Scientist: The target is dodecin, a flavoprotein from Acetobacteraceae: MEDEVVYRRTDLVGSSKKSVSDAIETAIGRAAKTLRHIEWFEVGEIRGRVQDGKVAQYQVSIKVGFRVEA

The starting minibinder is: SSEFLEFLKDLVQELKEADEGDDYLIIMPSPEDVEEEYREYLEIYYEIVREFVENMGELKELVEELEALVELVEAAQ

Predicted complex (target, then binder):
Amino acid sequence: MEDEVVYRRTDLVGSSKKSVSDAIETAIGRAAKTLRHIEWFEVGEIRGRVQDGKVAQYQVSIKVGFRVEA
Amino acid sequence: SSEFLEFLKDLVQELKEADEGDDYLIIMPSPEDVEEEYREYLEIYYEIVREFVENMGELKELVEELEALVELVEAAQ
């Protein structure tokens, strides 16, 4: 392999009123507008706001991995 | 330089338009994407965001702290 490929990570914090999955999917979808070649994600912490015994908001920390050429 | 400042201003604007409980996205720029002279401000940004996340803070308070950071960066130019 003659070209060097560099992998980078960017941290994201996303939220959703609906679900953890929605928070992840929305965060990645918006990040993809400026980051090309996102190939994987890793969930860090899942937190949430609770009101009257119900989850009102999910908050998810995410690392995304993407490829850049050196 | 101007790219980090523009990032902060854009984020502040997006968050000011959101209500509490609305979905948000916060991007954490890597130190290598910020000019060396502004990296101490990036560390302040990280601390502001960390407190917001860890305390399940309010968007209004986050905006207020980020606006103060914008002013600090503007003064350094």

Colleague: All structures and binding outcomes here are computed, not measured.

Scientist: The first step swaps the binder's strand residue Met28 to Ile. Met28 rests against target Asp11, their backbones hydrogen-bonded. Would the variant beat the starting design?

Colleague: Most likely, yes, and it becomes the baseline. Both contacts remain; branched Ile may simply suit a strand better.

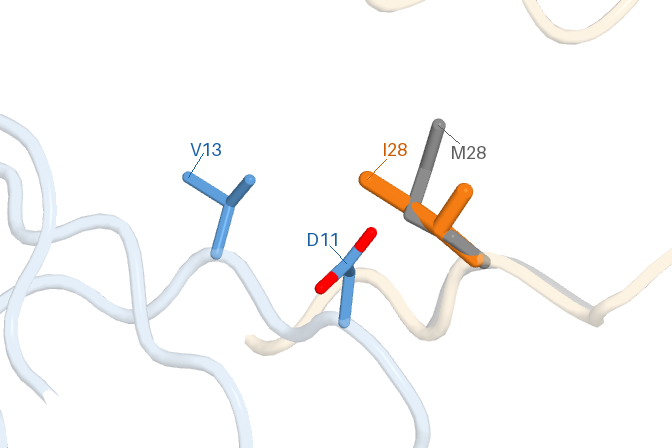
Met28 to Ile near target Asp11 and Val13, with the old side chain gray, the new orange and target residues blue. The close-ups each come from a single predicted structure, whose polar contacts are dashed; the text counts only contacts that most of the models share.

Scientist: The binder's Val53, in the second helix, touches target Val13 and Gln59 and hydrogen-bonds to Arg47. Is Val53 to Asp harmful?

Colleague: Yes, likely very harmful. No reliable bound arrangement emerges, perhaps because burying a charge against Val13 is costly.

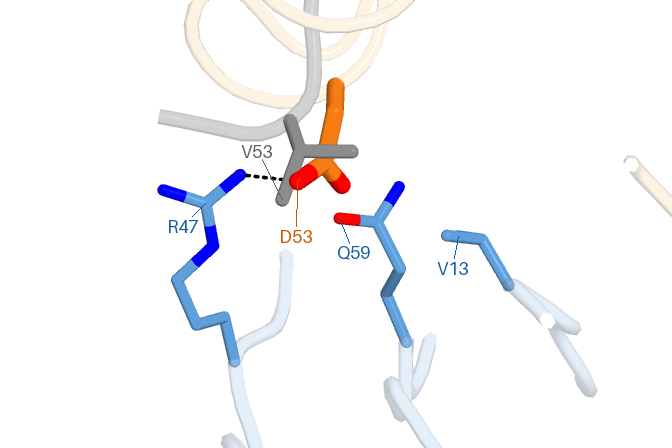
Val53 to Asp, with target Val13, Arg47 and Gln59.

Scientist: Would swapping the binder's Ile28 to Asn, where it lies against target Asp11, loosen the grip?

Colleague: Yes, the predicted grip loosens. The backbone bond survives but the packing goes, suggesting that a nonpolar side chain helps here.

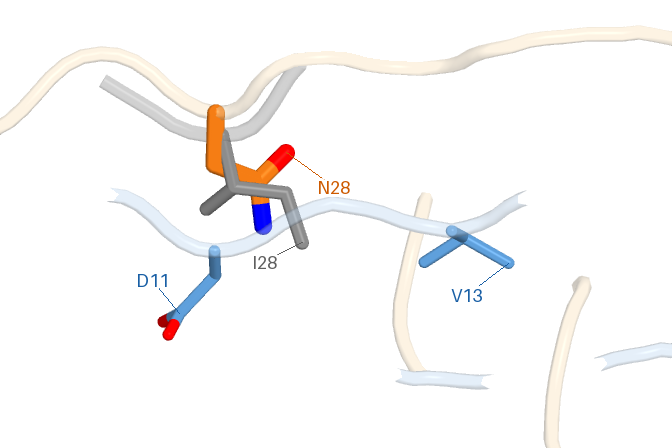
Ile28 to Asn, with target Asp11 and Val13.

Scientist: The binder's Glu14, in the first helix, grazes target Arg30, while Val53 sits against Val13 and Gln59. With Glu14 to Phe plus Val53 to Asp, would it hold more firmly?

Colleague: No, far less firmly in the prediction, with no dependable placement. Asp53 does that alone, so we learn little about Phe14.

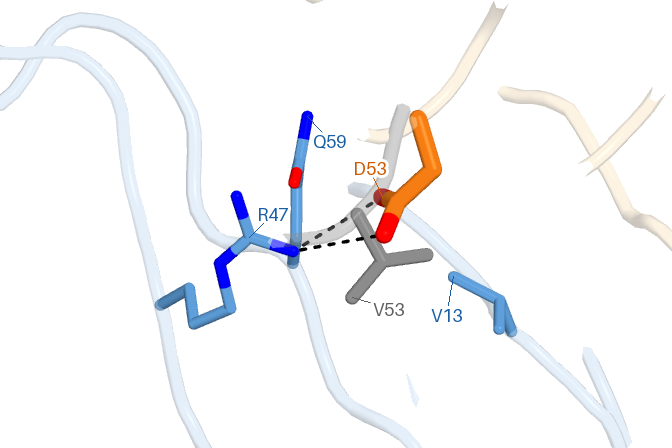
Val53 to Asp, with target Val13, Arg47 and Gln59.

Scientist: In the binder's loops, Asp22 brushes target Ser15, Lys17 and Gln57, while Met56 covers Gly48, Arg49 and Gln59. Would Asp22 to Leu with Met56 to Gly beat the baseline?

Colleague: Probably not; it would fall far short. Leu22 stays peripheral, Gly56 keeps only a backbone bond to Arg49, and the binder's Tyr24 leaves target Val13. I suspect the missing side chain at 56, but neither swap is isolated.

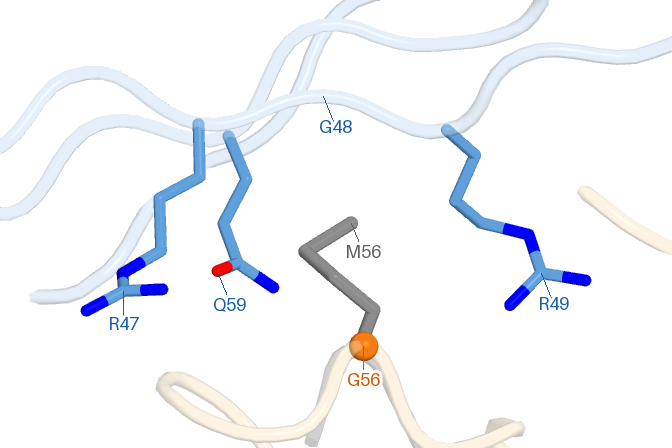
Met56 to Gly, with target Arg47, Gly48, Arg49 and Gln59.

Scientist: The binder's strand residue Leu25 contacts target Leu12, Ala27, Arg30 and Ala31. Is Leu25 to Val harmful?

Colleague: No, likely beneficial, and it carries forward. Val25 meets target Thr26, Ala27 and Arg30, though the binder's Tyr24 loses contact with Val13. A compact side chain may fit better against the target's helix.

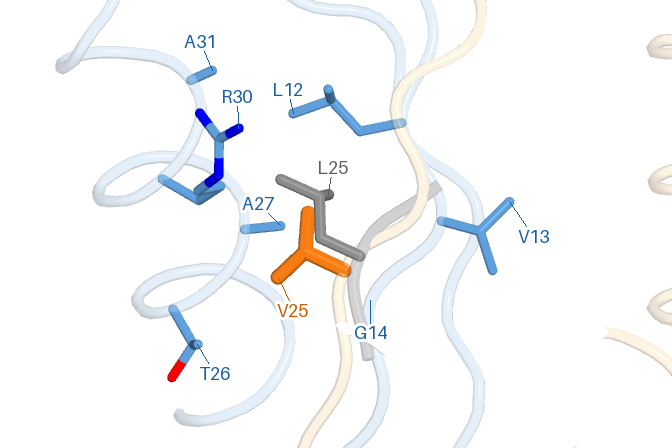
Leu25 to Val, with target Leu12, Thr26, Ala27, Arg30 and Ala31.

Scientist: With the binder's Val25 nestled against target Thr26, Ala27 and Arg30, would Val25 to Asp weaken the grip?

Colleague: Yes, the modelled grip weakens sharply. Asp25 gains a salt bridge with Arg30 and a hydrogen bond to Ala27's backbone, but these apparently cannot repay stripping water from its charge.

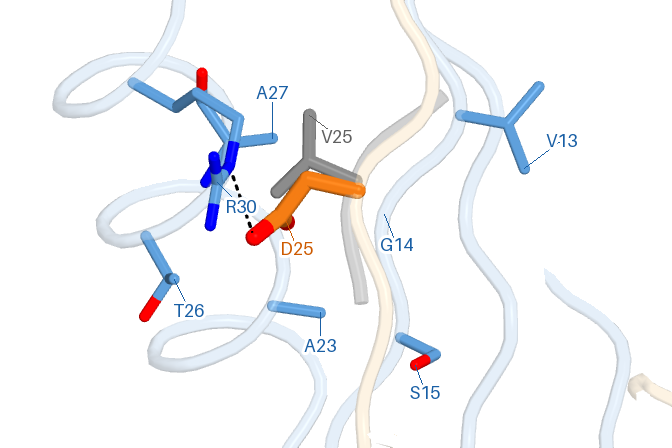
Val25 to Asp, with target Thr26, Ala27 and Arg30.

Scientist: The binder's loop residue Asp33 forms a salt bridge with target Arg8. Would Asp33 to Leu hold more firmly?

Colleague: No, less firmly by prediction. Leu33 finds no lasting partner, so the charge pair probably contributes.

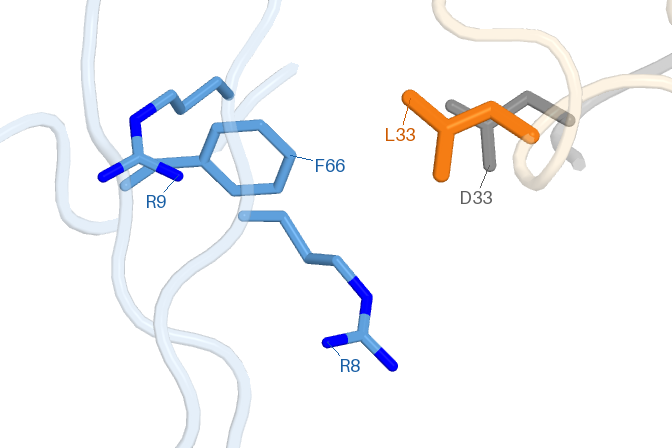
Asp33 to Leu, with target Arg8, Arg9 and Phe66.

Scientist: In this baseline, the binder's Glu14 forms a salt bridge with target Arg30. Would Glu14 to Lys come out ahead?

Colleague: Probably not; they'd be even, so Glu stays. Lys14 makes no stable target contact, suggesting that this bridge is dispensable.

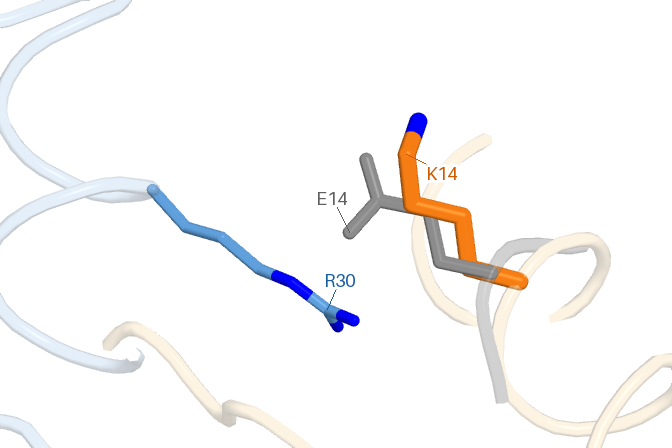
Glu14 to Lys, with target Arg30.

Scientist: On the binder's strand, Val25 touches target Thr26, Ala27 and Arg30, and Ile27 touches Leu12 and Arg30. Is Val25 to Ser with Ile27 to Leu harmful?

Colleague: Yes, likely severely. Ser25 loses Thr26, Leu27 loses Arg30, and nearby contacts shift. Polar Ser may suit this patch poorly, though either swap could be responsible.

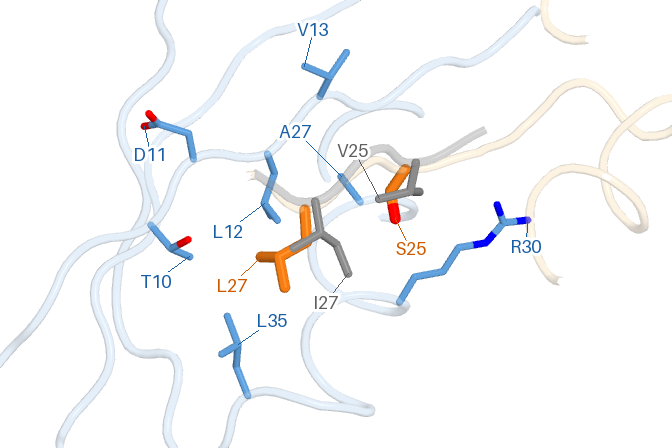
Val25 to Ser and Ile27 to Leu, with target Leu12, Ala27 and Arg30.

Scientist: The binder's Asp22 only skims target Ser15, Lys17 and Gln57. Would Asp22 to Lys cost any grip?

Colleague: No, the expected grip is unchanged, and Asp stays. The binder gains backbone bonds from Lys22 to Gln57 and Gly21 to Lys17. This loop position seems to tolerate either charge.

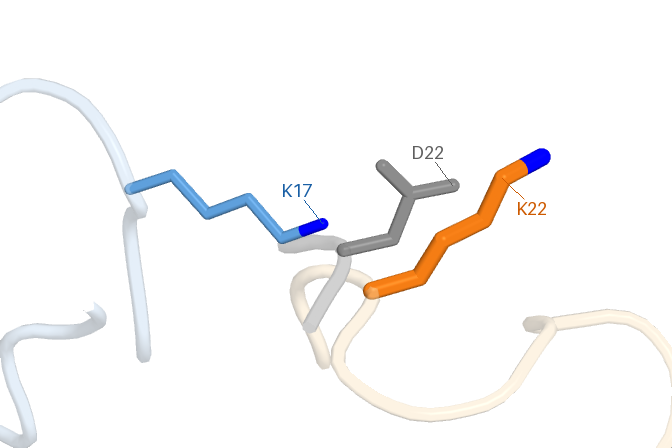
Asp22 to Lys, with target Lys17.

Scientist: The binder's strand residue Asp23 touches target Ser15 and Ser16, bonds to Lys17's backbone, and sits near the target's Asp22. The binder's Phe52, in the second helix, grazes Gln59. Would Asp23 to Ala with Phe52 to His hold more firmly?

Colleague: Yes, more firmly in the model, and both join the baseline. Ala23 meets target Ser16 and Thr26, while His52 stays marginal. The binder's Asp22 now engages Lys17 and Lys18, and Val25 reaches Leu12, though Tyr24 loses its bond to Gln59. Relieving repulsion between the aspartates is a plausible cause, but the swaps share the credit.

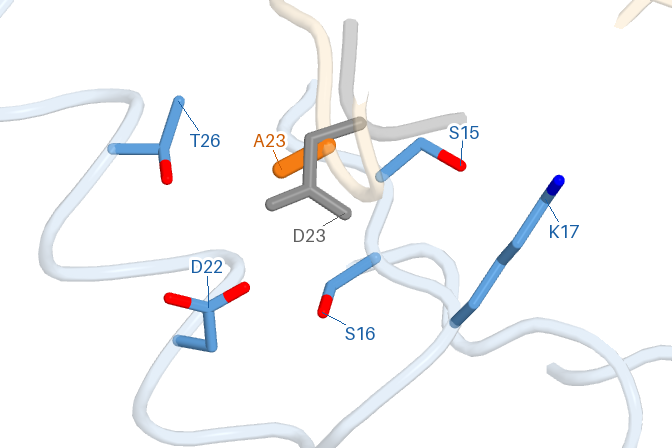
Asp23 to Ala, with target Ser15, Ser16, Lys17, Asp22 and Thr26.

Scientist: The binder's Ile26 pairs with target Val13, backbone to backbone. Would Ile26 to Phe beat the baseline?

Colleague: Probably not; it would fall short. Phe26 keeps the pairing and adds packing against Val13, but the binder's Asp22 slips off Lys18 and Ile27 off Arg30. The ring may nudge the strand out of position.

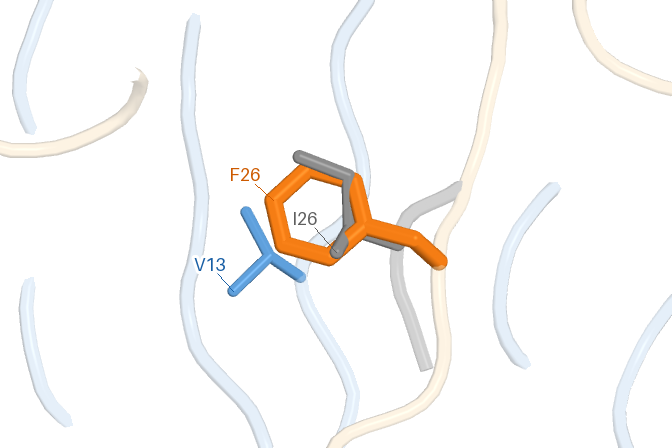
Ile26 to Phe, with target Val13.

Scientist: The binder's Ala23 lies against target Ser16 and Thr26, and His52 hardly reaches Gln59. Is Ala23 to Val with His52 to Tyr harmful?

Colleague: Yes, a large loss is predicted. Val23 keeps the same partners and Tyr52 stays peripheral. The binder's Tyr24 gains a bond to Gln57, while its Asp22 loses Lys18. Crowding is possible, but these contacts don't explain so big a drop.

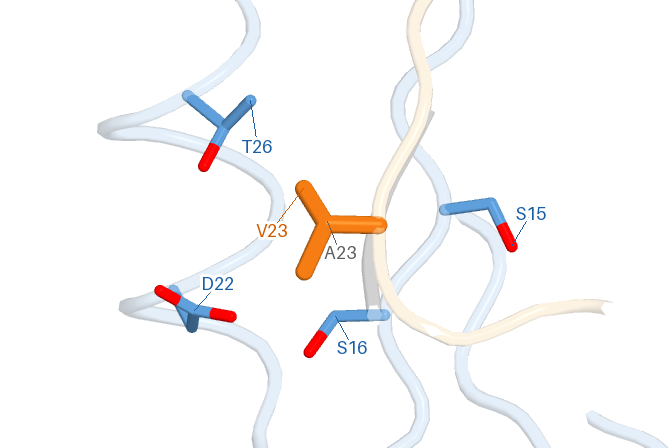
Ala23 to Val, with target Ser15, Ser16, Asp22 and Thr26.

Scientist: The binder's Met56 spans target Arg47, Gly48, Arg49 and Gln59, with a backbone bond to Arg49. Would Met56 to Phe loosen the grip?

Colleague: No, the predicted grip tightens, so Phe enters the baseline. It covers the same residues without that bond. A flat ring probably sits well over glycine and between long side chains.

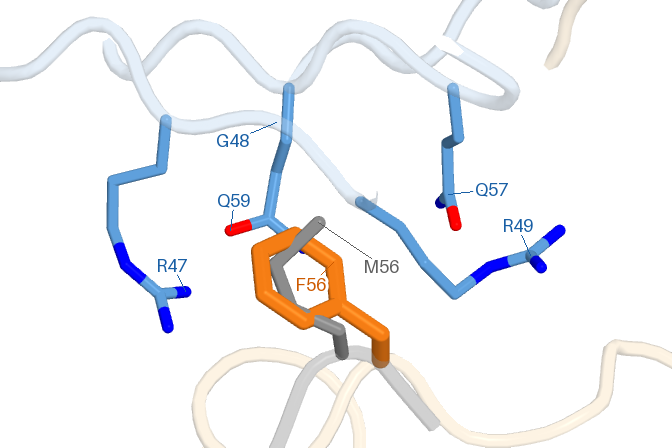
Met56 to Phe, with target Arg47, Gly48, Arg49 and Gln59.

Scientist: The binder's Ile27 leans on target Leu12 and Arg30. Would Ile27 to Phe hold more firmly?

Colleague: No, about as firmly in the prediction, so Ile remains. Phe27 also reaches Ala31 and the binder's Ile28 meets Val13, but its Asp22 loses Lys18. The changes may cancel.

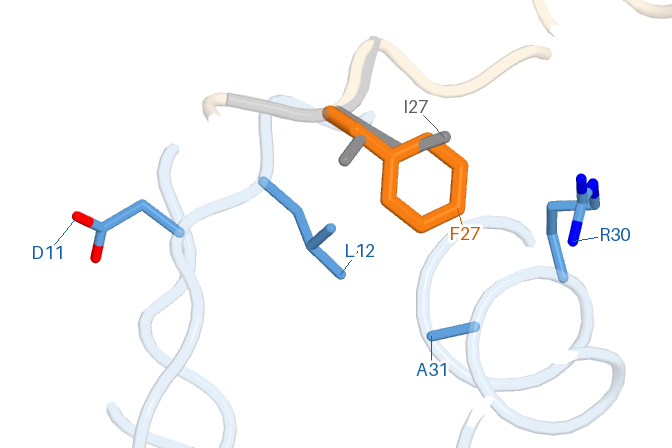
Ile27 to Phe, with target Leu12, Arg30 and Ala31.

Scientist: The binder's Val25 now contacts target Leu12, Ala27 and Arg30. Would Val25 to Ala beat the baseline?

Colleague: Probably not; they'd be even, and Val stays. Ala25 trades Leu12 for Thr26, so being small and nonpolar seems sufficient.

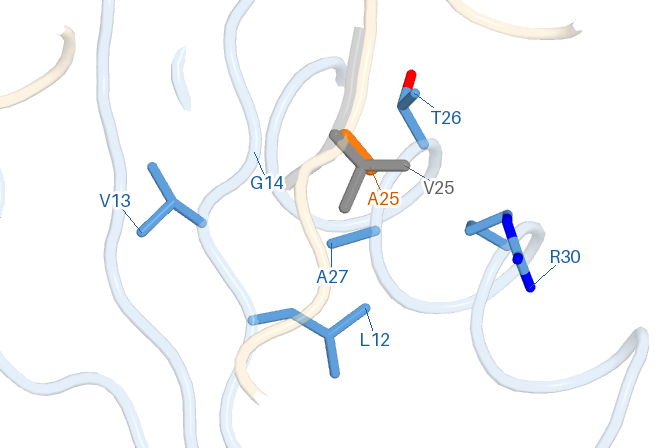
Val25 to Ala, with target Leu12, Thr26, Ala27 and Arg30.

Scientist: Which design is best overall?

Colleague: The one carrying Ala23, Val25, Ile28, His52 and Phe56, predicted to bind far better than the start, with a confidently modelled interface: SSEFLEFLKDLVQELKEADEGDAYVIIIPSPEDVEEEYREYLEIYYEIVREHVENFGELKELVEELEALVELVEAAQ

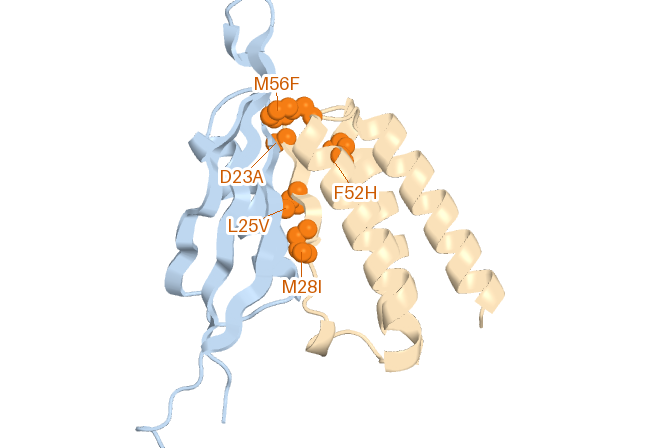
The final complex, target pale blue and binder pale orange, with changed side chains as orange spheres.

Scientist: So what does this target want from a binder?

Colleague: The predictions favor a strand whose backbone pairs with target Asp11, Val13 and Ser15 through binder positions 28, 26 and 24. Along it, they favor Ile at 26 and 28, Val or Ala at 25, and Ile or Phe at 27. Ala suits 23, though it is only seen to help alongside His52. Elsewhere they favor Val53 against target Val13, an aromatic ring at 56 over Gly48, and an acid at 33 for Arg8. Charge at binder positions 14 and 22 seems to matter little. They argue against Asp at 25 or 53, Asn at 28 and Phe at 26, even where a swap adds contacts.